Client: The site I'm looking at has a glycine set among acidic residues in a loop of translationally-controlled tumor protein.

The target sequence: MIIYRDLISHDEMFSDIYKIREIAGGLCLEVEGKMVSRTEGNIDDSLIGGNASAEGPEGEGTESTVITGVDIVMNHHLQETSFTKEAYKKYIKDYMKSIKGKLEEQRPERVKPFMTGAAEQIKHILANFKNYQFYIGENMNPDGMVALLDYREDGVTPFMIFFKDGLEMEKC

My starting minibinder: SEEMERMYEEIYRRIIEAARERGELPDSGELERMLREAYEAFKRAFRAAGLPDSPASRAFMRERLERLLEKVLRRYLEAAAARQ

In silico complex, binder last:
Amino acid sequence: MIIYRDLISHDEMFSDIYKIREIAGGLCLEVEGKMVSRTEGNIDDSLIGGNASAEGPEGEGTESTVITGVDIVMNHHLQETSFTKEAYKKYIKDYMKSIKGKLEEQRPERVKPFMTGAAEQIKHILANFKNYQFYIGENMNPDGMVALLDYREDGVTPFMIFFKDGLEMEKC
Amino acid sequence: SEEMERMYEEIYRRIIEAARERGELPDSGELERMLREAYEAFKRAFRAAGLPDSPASRAFMRERLERLLEKVLRRYLEAAAARQ
Repeated sequence: MIIYRDLISHDEMFSDIYKIREIAGGLCLEVEGKMVSRTEGNIDDSLIGGNASAEGPEGEGTESTVITGVDIVMNHHLQETSFTKEAYKKYIKDYMKSIKGKLEEQRPERVKPFMTGAAEQIKHILANFKNYQFYIGENMNPDGMVALLDYREDGVTPFMIFFKDGLEMEKC
Repeated sequence: SEEMERMYEEIYRRIIEAARERGELPDSGELERMLREAYEAFKRAFRAAGLPDSPASRAFMRERLERLLEKVLRRYLEAAAARQ
């Protein structure tokens, strides 16, 4: 099993259990997910006190909350964040500098393709900005990668976009 | 289902009325066909997802359908502008 971690934050972003393809000439990975429903926890019966319905079932009467969402987001505890176009432009400029620095140290041959490809990809992102939701790793590191969530033409099938050069792979 | 059709009609009407108030709809015939087509594909995909019938699933479905139809409207308007 391969874990893809944010190169900057080291947060787990996704794994190899999804359909992954390269897009944008190998600059990005497109990871296809699916919609799932998950039952979360029991409601503590101490929150029921004070009313005629205060039955404390010893093993019964607890209510579970059903959550519907994107499997990638739920499995890897990705956190939704929001951006104006202006905030995203500032963020991505700093992010590109950070990845460039990493590439200069570790994979210098990737610097030119990354910087050229990223500039074009950012134009595309800004042109389609309203289509995206934005996600960061579990620990909410503001310097880390911001992944994009979009949906196929059917409006239901989710996919996420990650910068390949901003990921490190871990064999488990 | 009958609930999903009511949802579509609600969203459709709201989208069309808002666009008319902004003076953005020169011709609605082609747009109506595009919205209906997108809705039919959405129904097939949503049914195939196999989500349980729950308030969370229905809320998610409504949100996704609304955003899909808004995206279709945007494409239609962009295409119409490009024909200038």

How do they meet?

Consultant: That glycine is the target's Gly155, and having no side chain, it leaves its backbone accessible. Binder Phe42 and Leu68 rest against it, Arg64 hydrogen-bonds to its backbone, and Arg75 forms a salt bridge with target Glu153. Binder Leu51, Ser57 and Phe60 cover the target strands around Met35 and Thr68. Every structure and outcome here is a computed prediction, with no laboratory measurement behind it.

Client: What happens if I change the binder's Phe42 to Met, Leu68 to Tyr and Arg75 to Asn?

Consultant: The design ranks lower. Met42 and Tyr68 still reach target Gly155, but the short, neutral Asn75 gives up the salt bridge to target Glu153. That may be the cost, though no substitution is isolated.

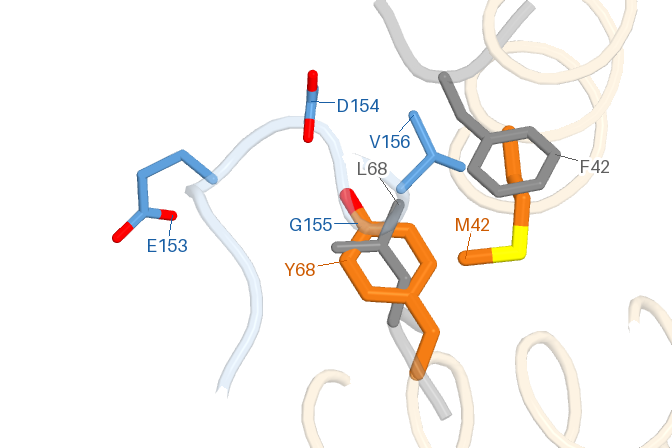
Binder Phe42 to Met and Leu68 to Tyr beside target Glu153 through Val156, with old side chains gray, new ones orange and target residues blue. Each close-up shows one of several predicted models, with close polar atoms joined by dashes; only those that persist from model to model count as bonds in the text.

Client: And Phe60 to Tyr, Leu68 to Asp and Arg74 to Asp?

Consultant: Binding is far less likely, by the model. It finds no reliable placement, so the new contacts are unknown. Leu68 sits by the target's acidic loop, which could repel an aspartate.

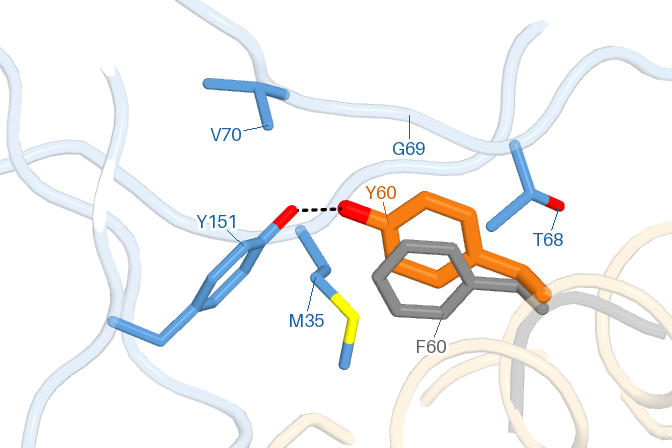
Binder Phe60 to Tyr near target Met35, Thr68 and Tyr151.

Client: What about Leu51 to Gln, Ala56 to Arg and Phe60 to Val?

Consultant: That ranks below the start. Gln51 adds hydrogen bonds to target Met35 and Ser37, but Arg56 only grazes target Val66, and binder Ser57 loses its bonds to target Ser37 and Thr68. The gains apparently fail to cover the losses.

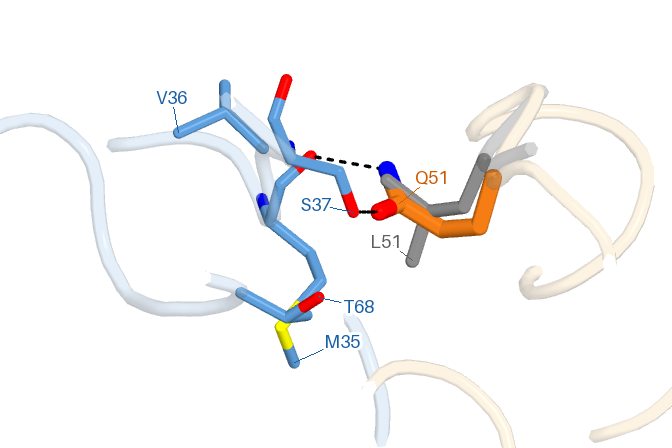
Binder Leu51 to Gln beside target Met35, Val36 and Ser37.

Client: Ala56 to Ser, Ser57 to Phe and Arg75 to Lys?

Consultant: The ranking is about level. Ser56 bonds to the backbone of target Thr68, while Phe57 leans on that threonine and bonds to it through its own backbone, perhaps compensating for the lost serine. Lys75, still positive, keeps the salt bridge with target Glu153. The start remains the best design so far.

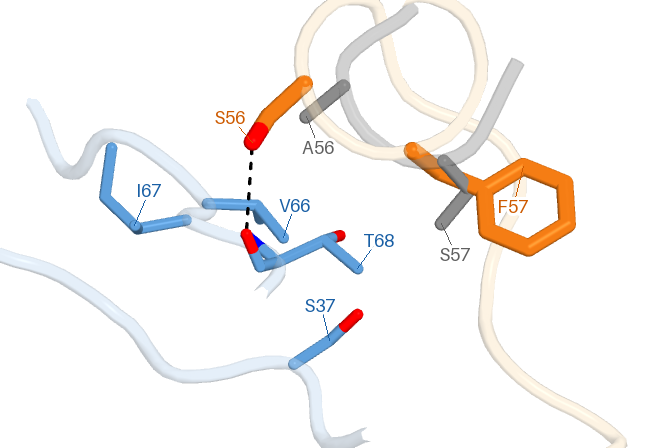
Binder Ala56 to Ser and Ser57 to Phe near target Ser37, Ile67 and Thr68.

Client: How about Met34 to Ala with Ser57 to Leu?

Consultant: It ranks about the same and is not kept. Binder position 34 has no stable contact either way, and Leu57 merely brushes target Met35 and Thr68. The serine's hydrogen bonds therefore look dispensable.

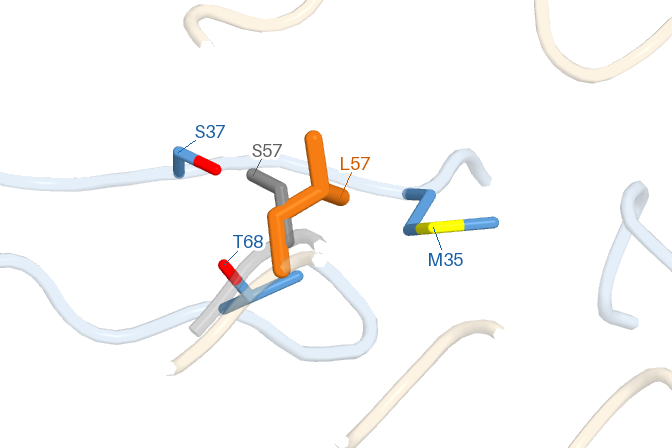
Binder Ser57 to Leu near target Met35, Ser37 and Thr68.

Client: Phe42 to Leu, Leu51 to Gln and Arg64 to Ala?

Consultant: This trial ranks far lower, with no dependable docking. Alanine is too short to replace Arg64, which lies against target Tyr151 while bonding to Gly155. That is a plausible cause, but the other substitutions may contribute.

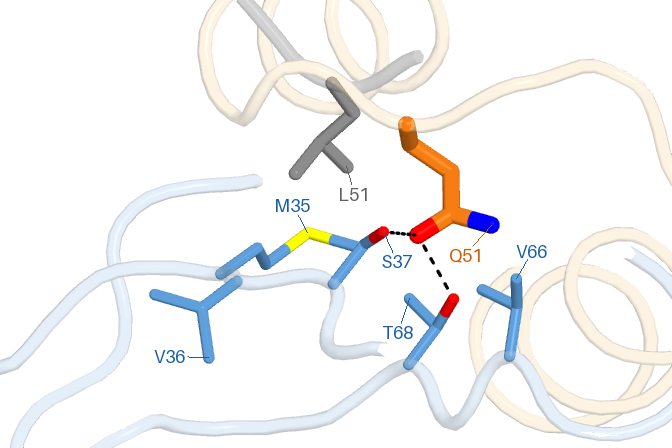
Binder Leu51 to Gln among target Met35, Val36, Ser37 and Val66.

Client: What do Phe46 to Arg, Ala49 to Lys and Leu68 to Asn do?

Consultant: They make predicted binding much less likely, and the complex is uncertain. Phe46 originally covers target Val156, with Ala49 at its fringe, and Leu68 covers target Gly155. Charged and polar replacements probably suit that nonpolar patch poorly.

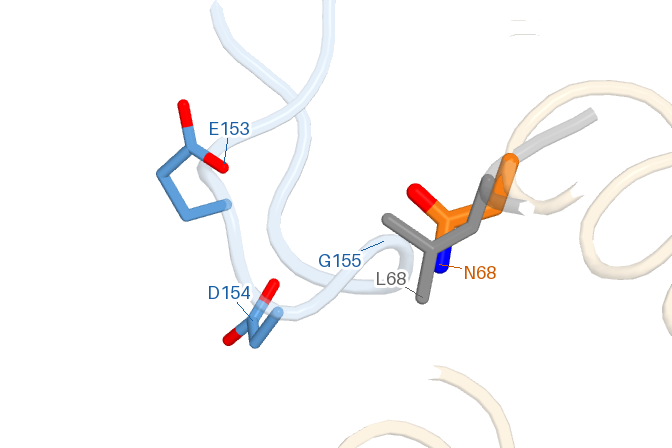
Binder Leu68 to Asn beside target Glu153, Asp154 and Gly155.

Client: And Arg64 to Asp with Leu68 to Tyr?

Consultant: The pair ranks far lower, and the model cannot settle on an arrangement. Aspartate cannot donate arginine's hydrogen bond to target Gly155, and it brings negative charge toward an acidic loop. Tyr68 appears in the milder first trial too, so I suspect Asp64 more.

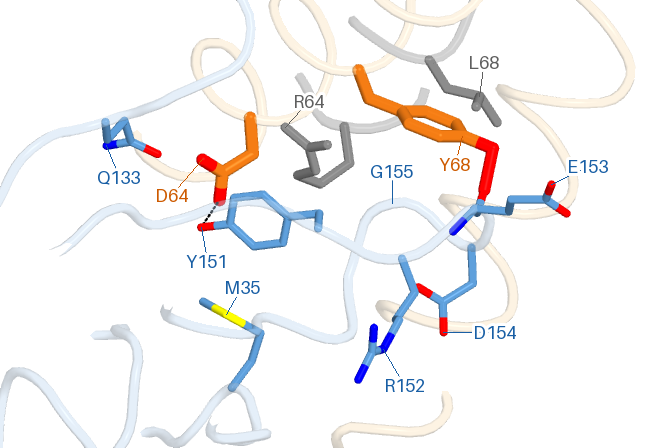
Binder Arg64 to Asp and Leu68 to Tyr near target Tyr151 through Gly155.

Client: Leu51 to Lys, Phe60 to Leu and Leu68 to Gln?

Consultant: By the model, this is less likely to bind. All three keep their old partners, and Lys51 and Gln68 add bonds to the target backbone at Met35 and Glu153. However, binder Ala56 leaves target Val66, and binder Ser57 releases target Ser37. The contacts don't clearly explain the drop.

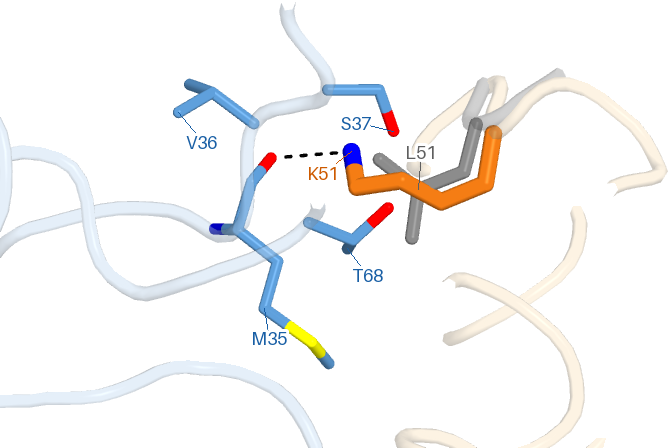
Binder Leu51 to Lys near target Met35, Val36 and Thr68.

Client: What about Phe42 to Asp and Arg64 to Tyr?

Consultant: It falls far down the ranking, without a trustworthy placement. Asp42 puts a charge where a ring covers target Gly155 and Val156, and tyrosine may be unable to reproduce arginine's bond to that glycine. Either could be responsible.

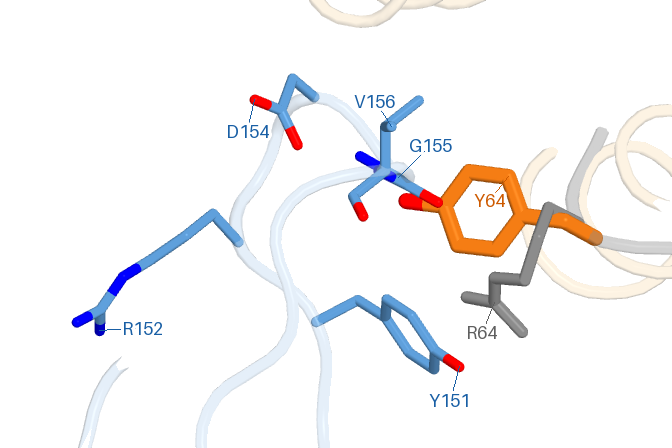
Binder Arg64 to Tyr, laid onto the starting pose, near target Tyr151, Gly155 and Val156.

Client: Phe46 to Leu, Leu51 to His and Phe60 to His?

Consultant: The model rates this much less likely to bind. Leu46 and His60 retain their partners, but His51 no longer holds target Met35 and Val36, and binder Ser57 loses its hydrogen bonds. Since those bonds seem expendable, lost nonpolar packing is the likelier explanation.

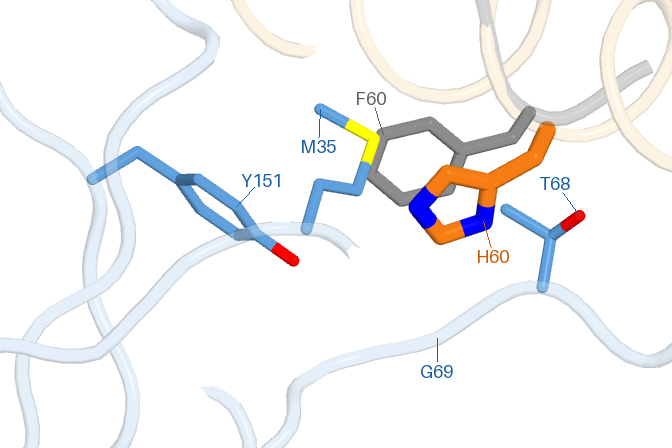
Binder Phe60 to His near target Met35, Thr68 and Tyr151.

Client: And Ala41 to Arg with Phe60 to Ala?

Consultant: This ranks higher and becomes the best design so far, so both carry forward. Arg41 lies against target Asp154, which alanine hardly reaches, and its positive charge should suit that loop. Ala60 keeps contact with target Thr68 but gives up Met35. The ring is evidently unnecessary here, though neither substitution can take sole credit.

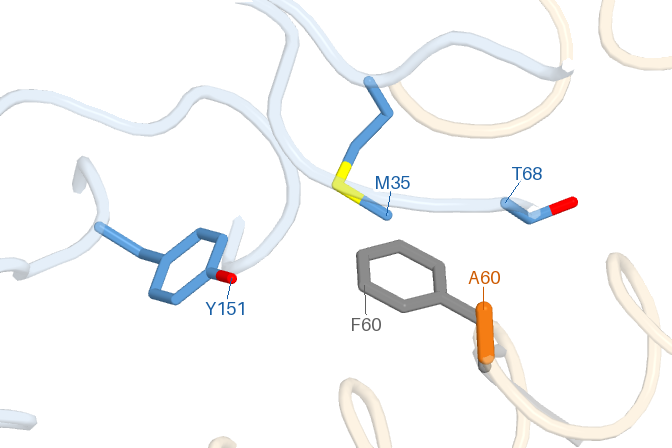
Binder Phe60 to Ala near target Met35, Thr68 and Tyr151.

Client: On that design, Glu17 to Arg and Glu63 to Arg?

Consultant: The ranking hardly moves, and neither is kept. Neither position makes lasting contact with the target before or after, which suggests that extra positive charge does little without a partner.

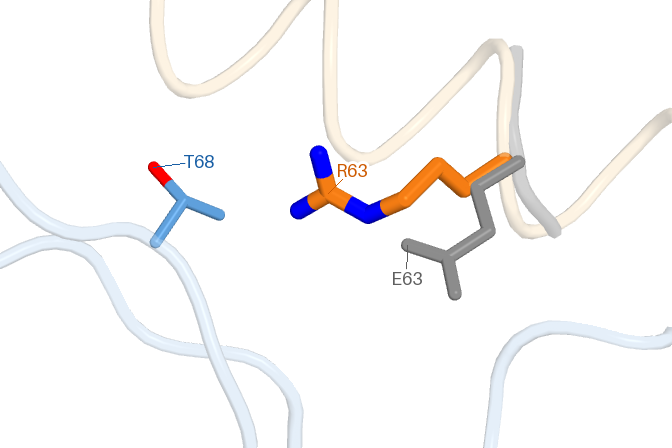
Binder Glu63 to Arg, shown with target Thr68.

Client: Ala56 to Gly and Leu68 to Pro?

Consultant: That ranks far below the best design so far. Pro68 still touches target Gly155, but binder Arg64 trades its bond to that glycine for one to target Tyr151, and Gly56 slips off target Val66. Glycine and proline both tend to destabilize helices, so they may disturb the binder's third helix, where both sit.

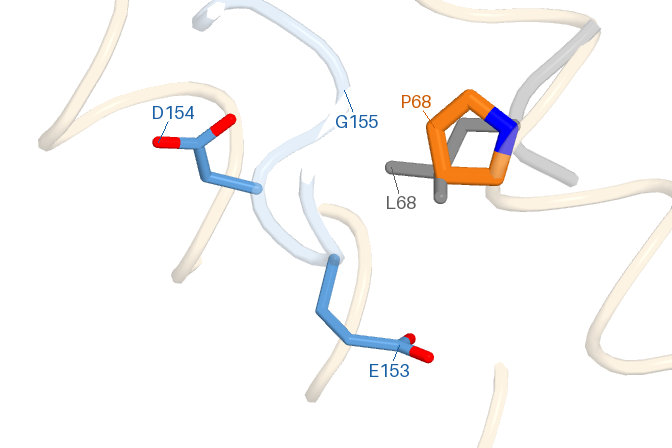
Binder Leu68 to Pro beside target Glu153, Asp154 and Gly155.

Client: How about Ile16 to Met, Phe46 to Trp and Ser54 to Thr?

Consultant: Binding is more likely, by the model, and all three are kept. Trp46 sets a larger ring against target Val156, Thr54 skims target Val66 and Thr68, and Met16 makes no stable contact. Binder Ala56 loses target Val66, and binder Ser57 its bond to target Ser37. Better coverage of Val156 could explain the gain, but tryptophan is never tried alone.

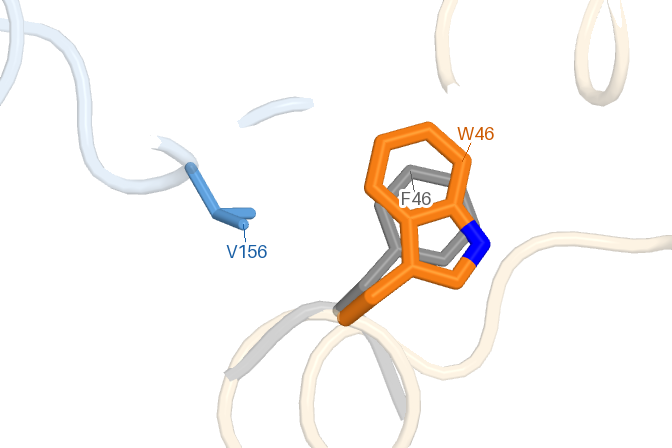
Binder Phe46 to Trp beside target Val156.

Client: Which design comes out best overall?

Consultant: The one carrying Met16, Arg41, Trp46, Thr54 and Ala60. It ranks far above the start, with a confidently predicted interface.

Its sequence: SEEMERMYEEIYRRIMEAARERGELPDSGELERMLREAYERFKRAWRAAGLPDTPASRAAMRERLERLLEKVLRRYLEAAAARQ

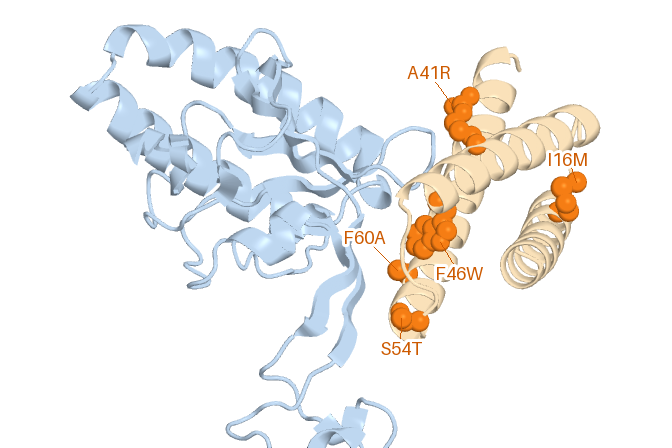
The whole final complex, with the target pale blue, the binder pale orange and side chains that differ from the start as orange spheres.

Client: So what does this target want from a binder?

Consultant: The predictions favor nonpolar cover over target Gly155 and Val156, supplied by binder Phe42, Ala45, Trp46 and Leu68, with Arg64 bonding to the glycine's backbone. Around that patch they favor positive side chains with partners: binder Arg41 by target Asp154, binder Lys71 by target Asp150, and Arg or Lys at binder position 75 for target Glu153.

Along the strands, binder Leu51 suits target Met35 and Val36, while binder position 57 is tolerant and 60 can be small. Because the substitutions come in groups, the cautions are inferences: avoid replacing Arg64, putting charged or polar residues at binder positions 42, 46, 51 or 68, or introducing helix breakers into the third helix.